The target is a putative restriction endonuclease domain-containing protein from Actinomycetes, possibly one domain of a larger chain, and the binder is a nanobody of 115 residues.

Target sequence: MSWEELEKLPEEIAAQIELWDRRVVWVRRGPGEHQLAMRRLTHEIEQGARADMASHSERCWRVNLETNVFFGHTGKSDFVTPDFLVHRCLPPGADVRAADTVLVGEVLSPSNTPGEVEAKKARYASAGIPSYWEVELKSDLTGIGAIRVYILEIGYAELPPGVRPLRSSNYLLAGEWSPDSALGVSFPYPFAIEIAWSALVF

Starting nanobody: EVQLVESGGGLVQTGDSLRLSCAASGSDAEPIIMAWFRQAPGKQRELVARVFLNGDKNYADFAKVRFTISRDTAKQTVYLQMSSLRPEDTAVYYCAVFAEGGYYWGQGTQVTVSS

Structure prediction before any mutation:
């Protein structure tokens, strides 16, 4: 299915679709706890983004929720819709592209299968997005149970022109936190991010 | 902006040891990953070893026995101790880091192992 064909669908149906290699991928709406986790996390990540921009006039960040990320270089194309993301500032009205995106995050629901999770993670890695956050809700939905932060493997992301990797792109686990972590989340990419667990409580 | 200064390369004989060093500067945050890659003439650049901020390490199969990666967090420096060097280890060795601002590469240091 092309983007043009997607635009012909009823709006309710189109809003539940991603395009992967011109194939329709259905996305389910999560419970209210899913939305709450996304809002808590993006609020804290945005504090880090604003502090970074206040200290570095050459840097410009946007922290967004549920924004289409297009994989093509121009026009509308295959896309995914991350739960949350950080991308470089863009001209007004410009589409967000994978090349502009430095962090994507997914809040996992109990209904997600491991296969679905790994497929989307691999899609982000193959798109060259430097960081992937995986947020796991507790099974009883009372809060966030774990946060895992992955970084794109260095050797595959920055090969010389005309050189193709022998292996597919891969994410490396670079940090993992749970409510038992004494100091909360601390991670220095794409900017300094410091999140107390108390800020993430439901 | 992160800057990488590599040192320790040179010409050695089969069986010798060398220690490569790479100092990272220009950022207040410690690099998340520090790594060594190598590129032999006519070959693709390949991972030798990497070390994460938490101290975890990964080695390429050819390096697991003979090479040791380590980092000094106080100096923001990564080391590669190479032992029992062989002619097939001849390559340009590159320091690489993932840090604030993304990926950074050193200019490389030549290691030549003679028969």
């Amino acid at each position: 299915m092309s983007w043009e064909e997607l635009e012909k669908l009823p709006e309710e149906i189109a809003a539940q679709i991603e395009l992967w290699d011109r194939r329709v991928v259905w996305v389910r709406r999560g419970p209210g706890e899913h939305q709450l986790a996304m809002r808590r996390l993006t609020h804290e990540i945005e504090q880090g983004a604003r502090a970074d921009m206040a200290s570095h006039s050459e840097r410009c960040w946007r922290v967004n929720l549920e924004t289409n990320v297009f994989f093509g270089h121009t026009g509308k194309s295959d896309f995914v819709t991350p739960d949350f993301l950080v991308h470089r500032c863009l001209p007004p009205g410009a589409d967000v592209r994978a090349a502009d995106t430095v962090l994507v995050g997914e809040v996992l629901s109990p209904s997600n299968t491991p296969g679905e999770v790994e497929a989307k993670k691999a899609r982000y890695a193959s798109a060259g997005i430097p960081s992937y956050w995986e947020v796991e809700l507790k099974s009883d939905l009372t809060g966030i149970g774990a946060i895992r932060v992955y970084i794109l493997e260095i050797g595959y992301a920055e090969l010389p022109p005309g050189v193709r990797p022998l292996r597919s792109s891969n994410y490396l686990l670079a940090g993992e936190w749970s409510p038992d972590s004494a100091l909360g989340v601390s991670f220095p990419y794409p900017f300094a991010i410091e999140i107390a667990w108390s800020a993430l409580v439901f | 902006e992160v800057q990488l200064v590599e040192s320790g390369g040179g010409l050695v004989q089969t069986g010798d040891s060398l220690r490569l060093s790479c100092a990272a500067s220009g950022s207040d945050a410690e690099p998340i990953i520090m790594a060594w890659f190598r590129q032999a003439p006519g070959k693709q650049r390949e991972l030798v070893a990497r070390v994460f901020l938490n101290g975890d390490k990964n080695y390429a199969d050819f390096a697991k026995v003979r090479f040791t990666i380590s980092r000094d967090t106080a100096k923001q420096t990564v080391y590669l101790q190479m032992s029992s060097l062989r002619p097939e280890d001849t390559a340009v060795y590159y320091c690489a880091v993932f840090a604030e601002g993304g990926y950074y590469w050193g200019q490389g240091t030549q290691v030549t192992v003679s028969s």

The site combines strand residues of the target, including I151, L152, L172 to G175 and F187, with loop residues such as R59, P130, E153, I154, P188 and Y189. Numbering runs sequentially along each chain and follows no antibody scheme. Every structure and outcome here is a model's prediction, untested by experiment. Each step alters the working design, the best one so far, and is compared with it.

Q: The binder's Y103, in CDR3, hydrogen-bonds to the backbone of target L152 and rests against L152, I154 and A157. Does Y103→F tend to improve or spoil binding?

A: It is predicted to spoil it badly, and the model can no longer place the binder reliably. Phenylalanine keeps the ring and lacks only the hydroxyl, which suggests that this group makes an important bond to the target's backbone.

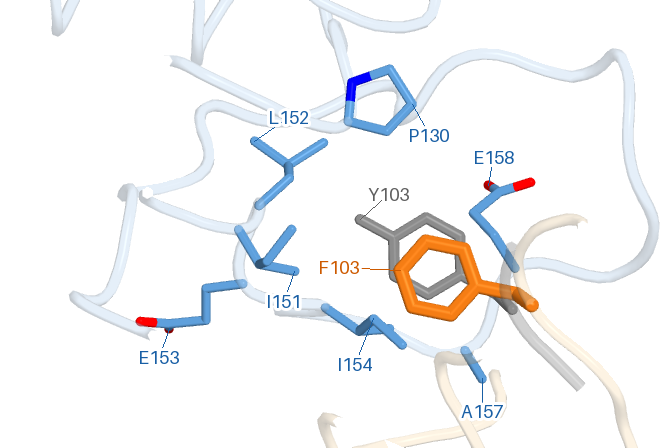
Y103→F beside target L152, I154 and A157, with the old side chain gray, the new one orange and target residues blue. These views use one predicted model apiece and draw its polar contacts as dashes; the text counts only contacts that most of the models share.

Q: In CDR2, the binder's F52 lies against target L172. Is the F52→R variant a tighter or a looser binder than the working design?

A: Looser, by prediction, with no dependable docking position. A flexible, charged side chain is probably a poor partner for the nonpolar leucine that the ring covers.

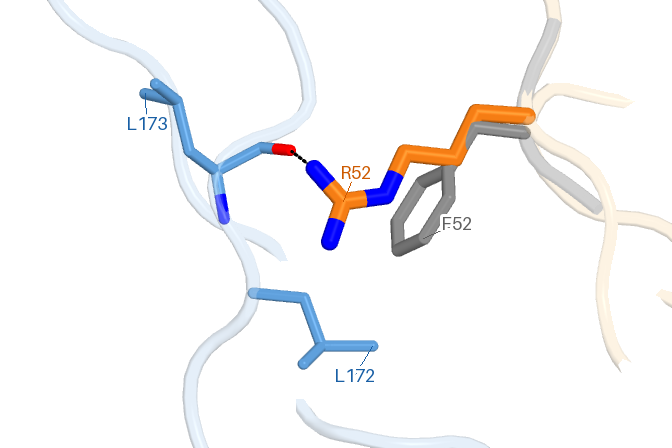
F52→R near target L172 and L173.

Q: In the binder's CDR3, E100 forms a salt bridge with target R59 but also lies near the like-charged D52, while G102 only grazes target Y189. Would E100→Y/G102→F make the binder better?

A: Probably not; the prediction is far worse, and the binder's placement becomes uncertain. The lost salt bridge or two bulky rings crowding the loop could be responsible, and this step cannot separate them.

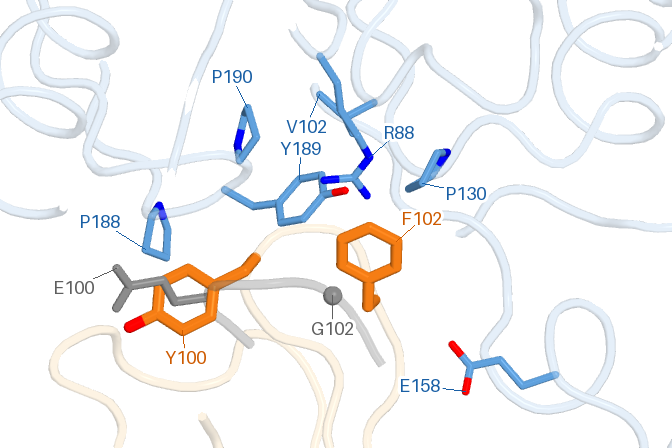
E100→Y/G102→F laid onto the earlier design's pose, near target R88, P130 and Y189.

Q: The binder's Y103 still bonds to the target's L152 backbone and touches L152, I154 and A157. What is the net effect of Y103→W?

A: A large net loss in predicted binding, without a trustworthy model of the complex. Tryptophan can donate a hydrogen bond, but its donor sits elsewhere on a larger ring system, so it probably cannot reproduce tyrosine's fit.

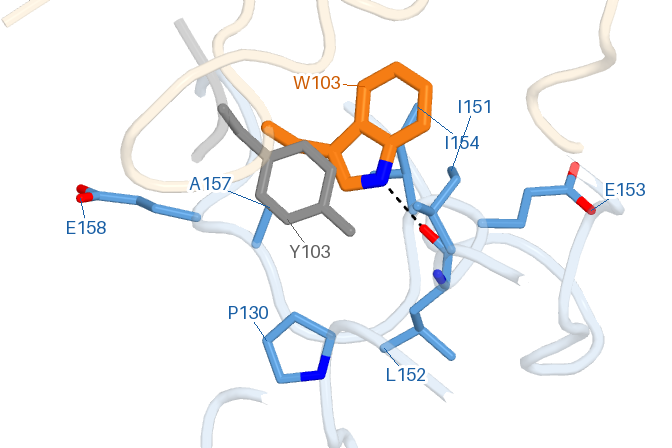
Y103→W near target L152, E153 and I154.

Q: The binder's F52 covers target L172, and its Y103 engages target L152, I154 and A157. Does F52→Y/Y103→L make a weaker binder?

A: Yes, a much weaker one in the prediction, and no clear binding arrangement emerges. Position 52 gains a hydroxyl while position 103 loses both hydroxyl and ring, so the pair alone does not show which matters.

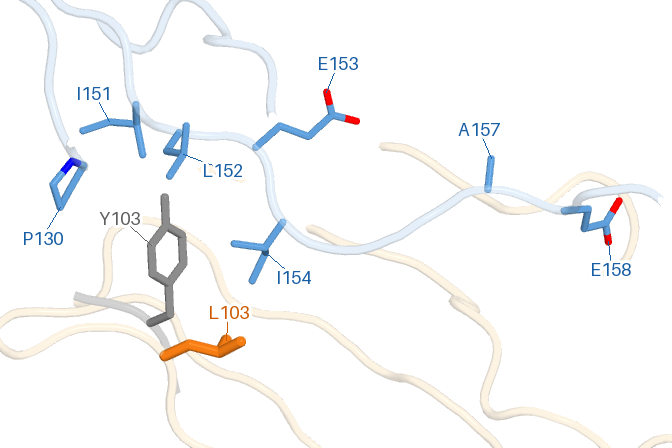
The Y103→L substitution near target L152, I154 and A157.

Q: Does Y103→L by itself, replacing the binder tyrosine that bonds to target L152 and meets I154 and A157, improve or spoil binding?

A: It is expected to spoil it severely, again leaving the pose unresolved. This substitution is enough to account for the previous result, so F52→Y remains unjudged. With phenylalanine, tryptophan and leucine all faring poorly, the position seems to need tyrosine's particular pairing of ring and hydroxyl.

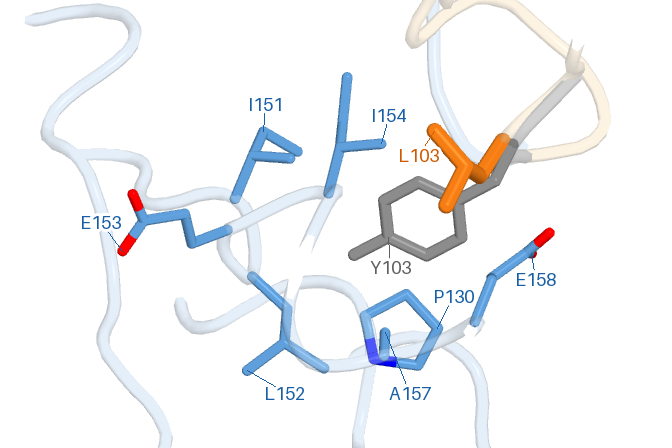
Y103→L laid onto the earlier design's pose, near target L152, I154 and A157.

Q: The binder's D56, in CDR2, has no lasting contact with the target. Is the D56→K variant a tighter or a looser binder?

A: Tighter, according to the model. K56 makes a hydrogen bond to the backbone of target L173. Lysine is long and ends in a donor, so it can plausibly reach a backbone carbonyl that the short, negative aspartate cannot serve. D56→K enters the working design.

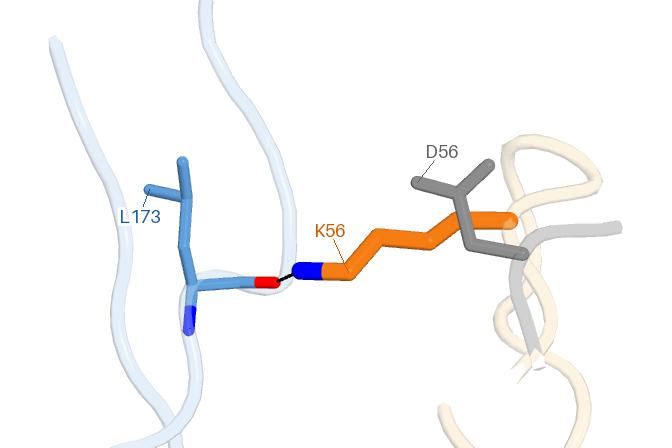
D56→K beside target L173.

Q: The binder's K56 now hydrogen-bonds to the target's L173 backbone. Would K56→M make the binder better?

A: Probably not; the computed result is far worse. M56 merely brushes L173, and added contact between binder E100 and target R59 does not compensate. Methionine has similar reach but no amino group, which points to lysine's charged tip as the useful part.

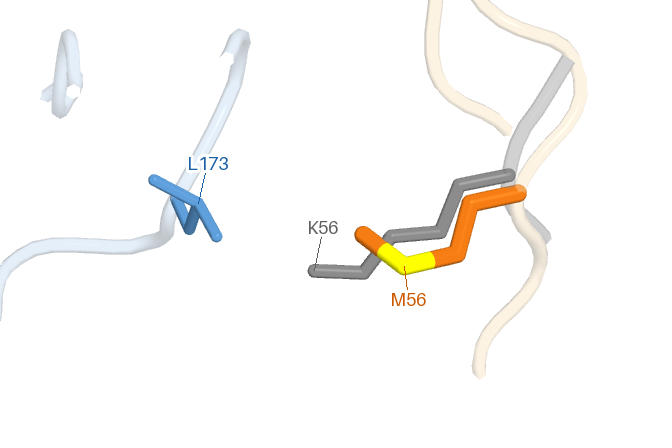
K56→M beside target L173.

Q: F98, in the binder's CDR3, nestles against target P130, I151 and Y189. What is the net effect of F98→Y?

A: A large predicted loss, with no settled position for the binder. The added hydroxyl probably lands in a snug, mostly nonpolar spot without room or a bonding partner. The group that seems essential at 103 appears unwelcome here.

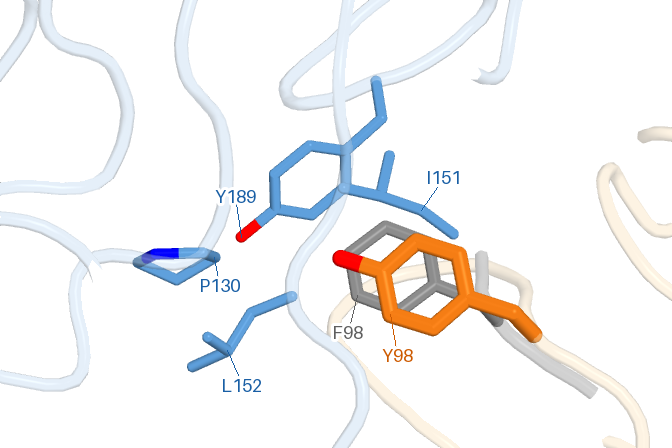
F98→Y among target P130, I151, L152 and Y189.

Q: The binder's G102 makes only glancing contact with target Y189. Does G102→K weaken binding?

A: Not weaker, just about equivalent in the prediction. K102 grazes target E158, while binder R45 loses a salt bridge to that residue and binder F98 loses contact with target P130 and Y189. Lysine seems tolerated without a clear benefit, and the working design keeps its glycine.

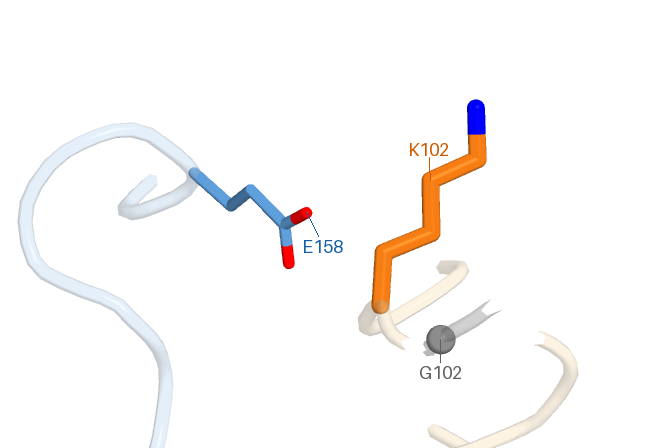
G102→K near target E158.

Q: In the binder's CDR1, E30 just reaches target P188, while I32 sits against target I151, F187, P188 and Y189. Does E30→I/I32→E tend to improve or spoil binding?

A: The model has it spoiling binding badly, and offers no convincing complex. The likelier cause is a carboxylate pushed into the hydrophobic patch that I32 fills, although neither substitution is tried alone.

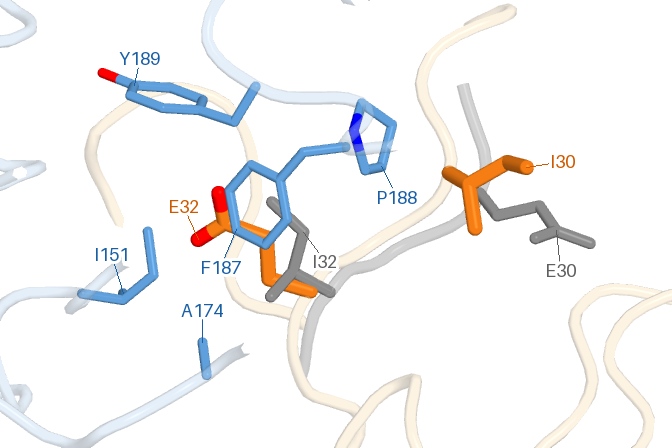
E30→I/I32→E laid onto the earlier design's pose, near target I151, F187, P188 and Y189.

Q: Also in CDR1, the binder's D28 hydrogen-bonds to target H56, and its I33 touches target I151. Is the D28→S/I33→L variant tighter or looser?

A: Tighter, as modelled. S28 has no persistent target contact, and L33 meets I151 as isoleucine does. Leucine's different branching might fit better, but the contacts do not explain the gain, and neither substitution can be credited alone. Both join K56 in the working design.

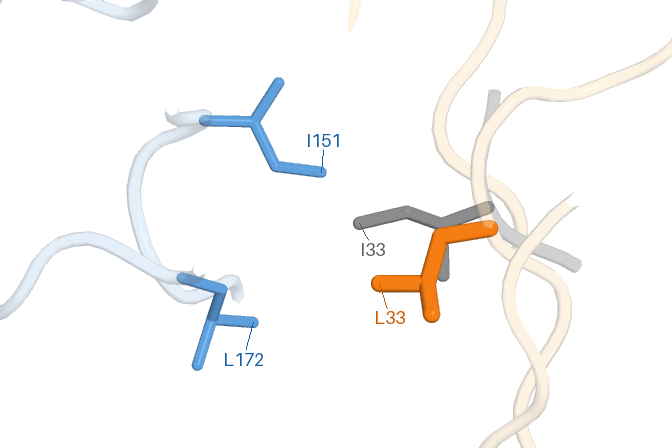
The I33→L substitution near target I151 and L172.

Q: The binder's K56 retains its hydrogen bond to the target's L173 backbone. Would K56→G make the binder better?

A: Probably not; it is predicted to be far worse. G56 has no stable contact with the target. Glycine may also loosen the loop, but the simplest reading of aspartate, methionine and glycine together is that none supplies lysine's side-chain donor.

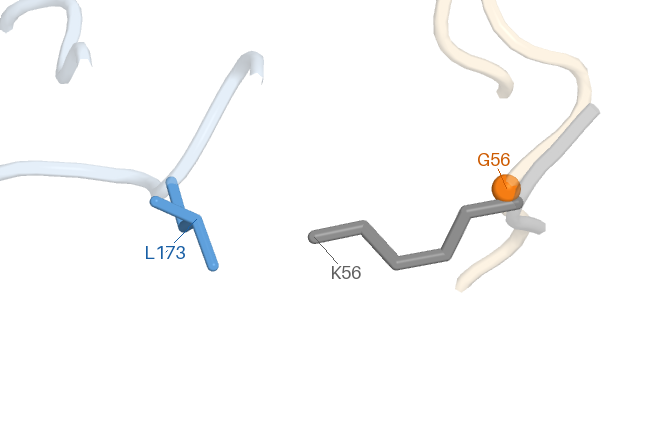
K56→G beside target L173.

Q: In the working design, the binder's F52 spans target L172 and A174. What is the net effect of F52→S?

A: A large net loss in computed binding. S52 makes no sustained contact with the target. Serine is small and polar, and presumably leaves this nonpolar stretch of strand uncovered.

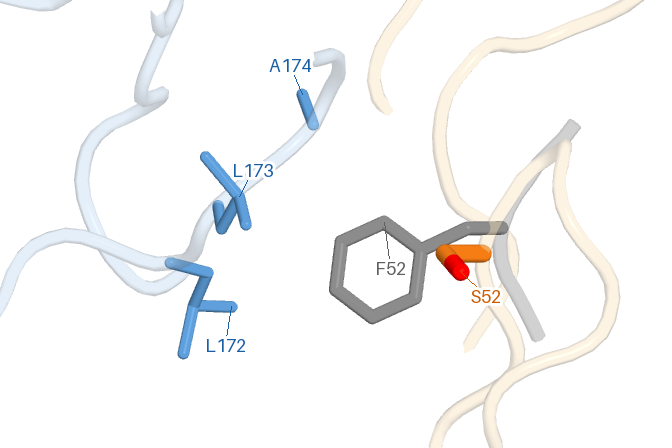
F52→S near target L172, L173 and A174.

Q: The binder's CDR3 glycines G101 and G102 each lightly touch target Y189. Does G101→R/G102→D make a weaker binder?

A: Yes, much weaker by prediction. R101 lies against Y189 but comes close to the target's positively charged R88, and D102 finds no regular partner. Charge repulsion may outweigh the new contact, or the loop may need a glycine's flexibility; the paired substitutions leave this open.

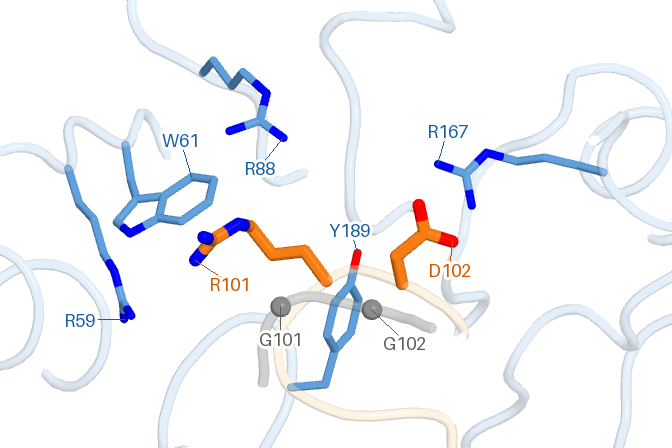
G101→R/G102→D near target R59, R88 and Y189.

Q: The binder's G102 still only skims target Y189. With S28 and L33 now in place, does G102→K tend to improve or spoil binding?

A: This time it is predicted to improve it. K102 has no consistent target contact, and two contacts disappear: binder F37 with target I154, and binder F98 with target Y189. The contacts therefore do not explain the gain. Since the same substitution is neutral earlier, its value may depend on the surrounding sequence. It is carried into the working design.

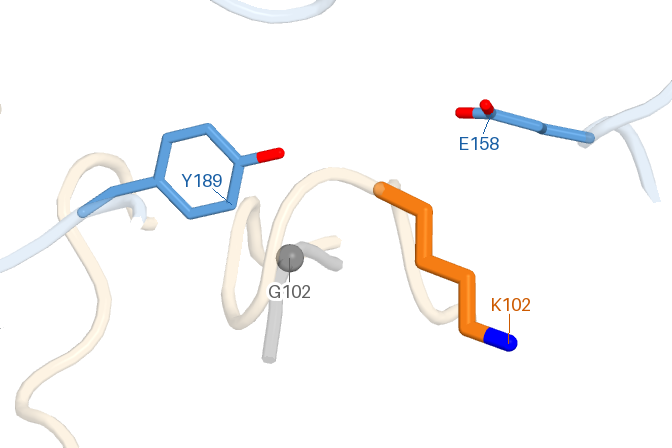
G102→K near target E158 and Y189.

Q: The binder's F52 continues to cover target L172 and A174. Is the F52→L variant a tighter or a looser binder?

A: Far looser in the prediction. L52 touches L173 and A174 but gives up L172. Hydrophobicity alone is apparently insufficient: taken with arginine and serine, this result suggests that the broad, flat ring is what suits this surface.

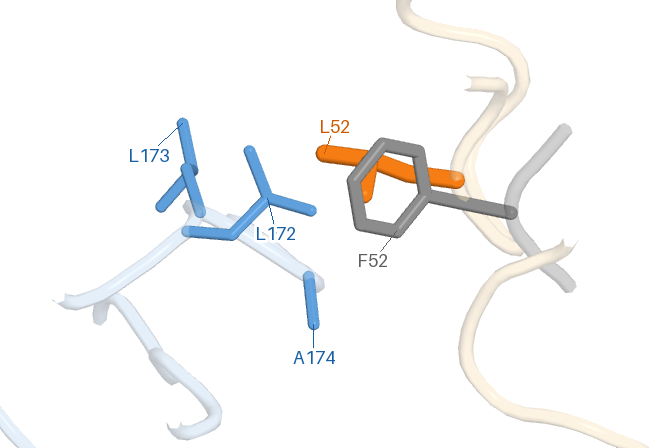
F52→L near target L172, L173 and A174.

The best design overall carries D28→S/I33→L/D56→K/G102→K. It is predicted to bind far better than the starting nanobody, and its interface is modelled with confidence.

Final sequence: EVQLVESGGGLVQTGDSLRLSCAASGSSAEPILMAWFRQAPGKQRELVARVFLNGKKNYADFAKVRFTISRDTAKQTVYLQMSSLRPEDTAVYYCAVFAEGKYYWGQGTQVTVSS

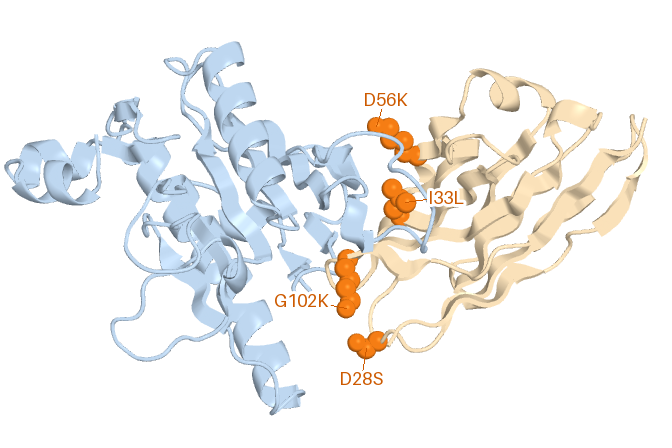
The whole final complex, with the target pale blue, the binder pale orange and the side chains that differ from the start shown as orange spheres.

For this target, the predictions favor a close hydrophobic fit supported by well-placed polar bonds. The binder's I32, L33 and F98 gather around target I151, with I32 extending to F187, P188 and Y189, and these positions appear to want nonpolar side chains. Position 52 does best as phenylalanine over target L172 and A174. Position 103 does best as tyrosine, bonding to the target's L152 backbone and lying along L152 to I154. Lysine is preferred at 56, probably as a donor to the target's L173 backbone, though that bond is not among the final model's main contacts. The binder's R50 also pairs with target E153, and its W105 meets I154, but neither is varied here.

The predictions argue against replacing Y103, adding a hydroxyl to F98, exchanging the ring at 52 for a smaller or charged side chain, or removing the amino group at 56. On the weaker evidence of paired substitutions, they also discourage a charge at 32, bulky rings at 100 and 102, and a positive side chain near target R88. S28, L33 and K102 are worth keeping in this design, although their contacts give no clear reason for the predicted benefit.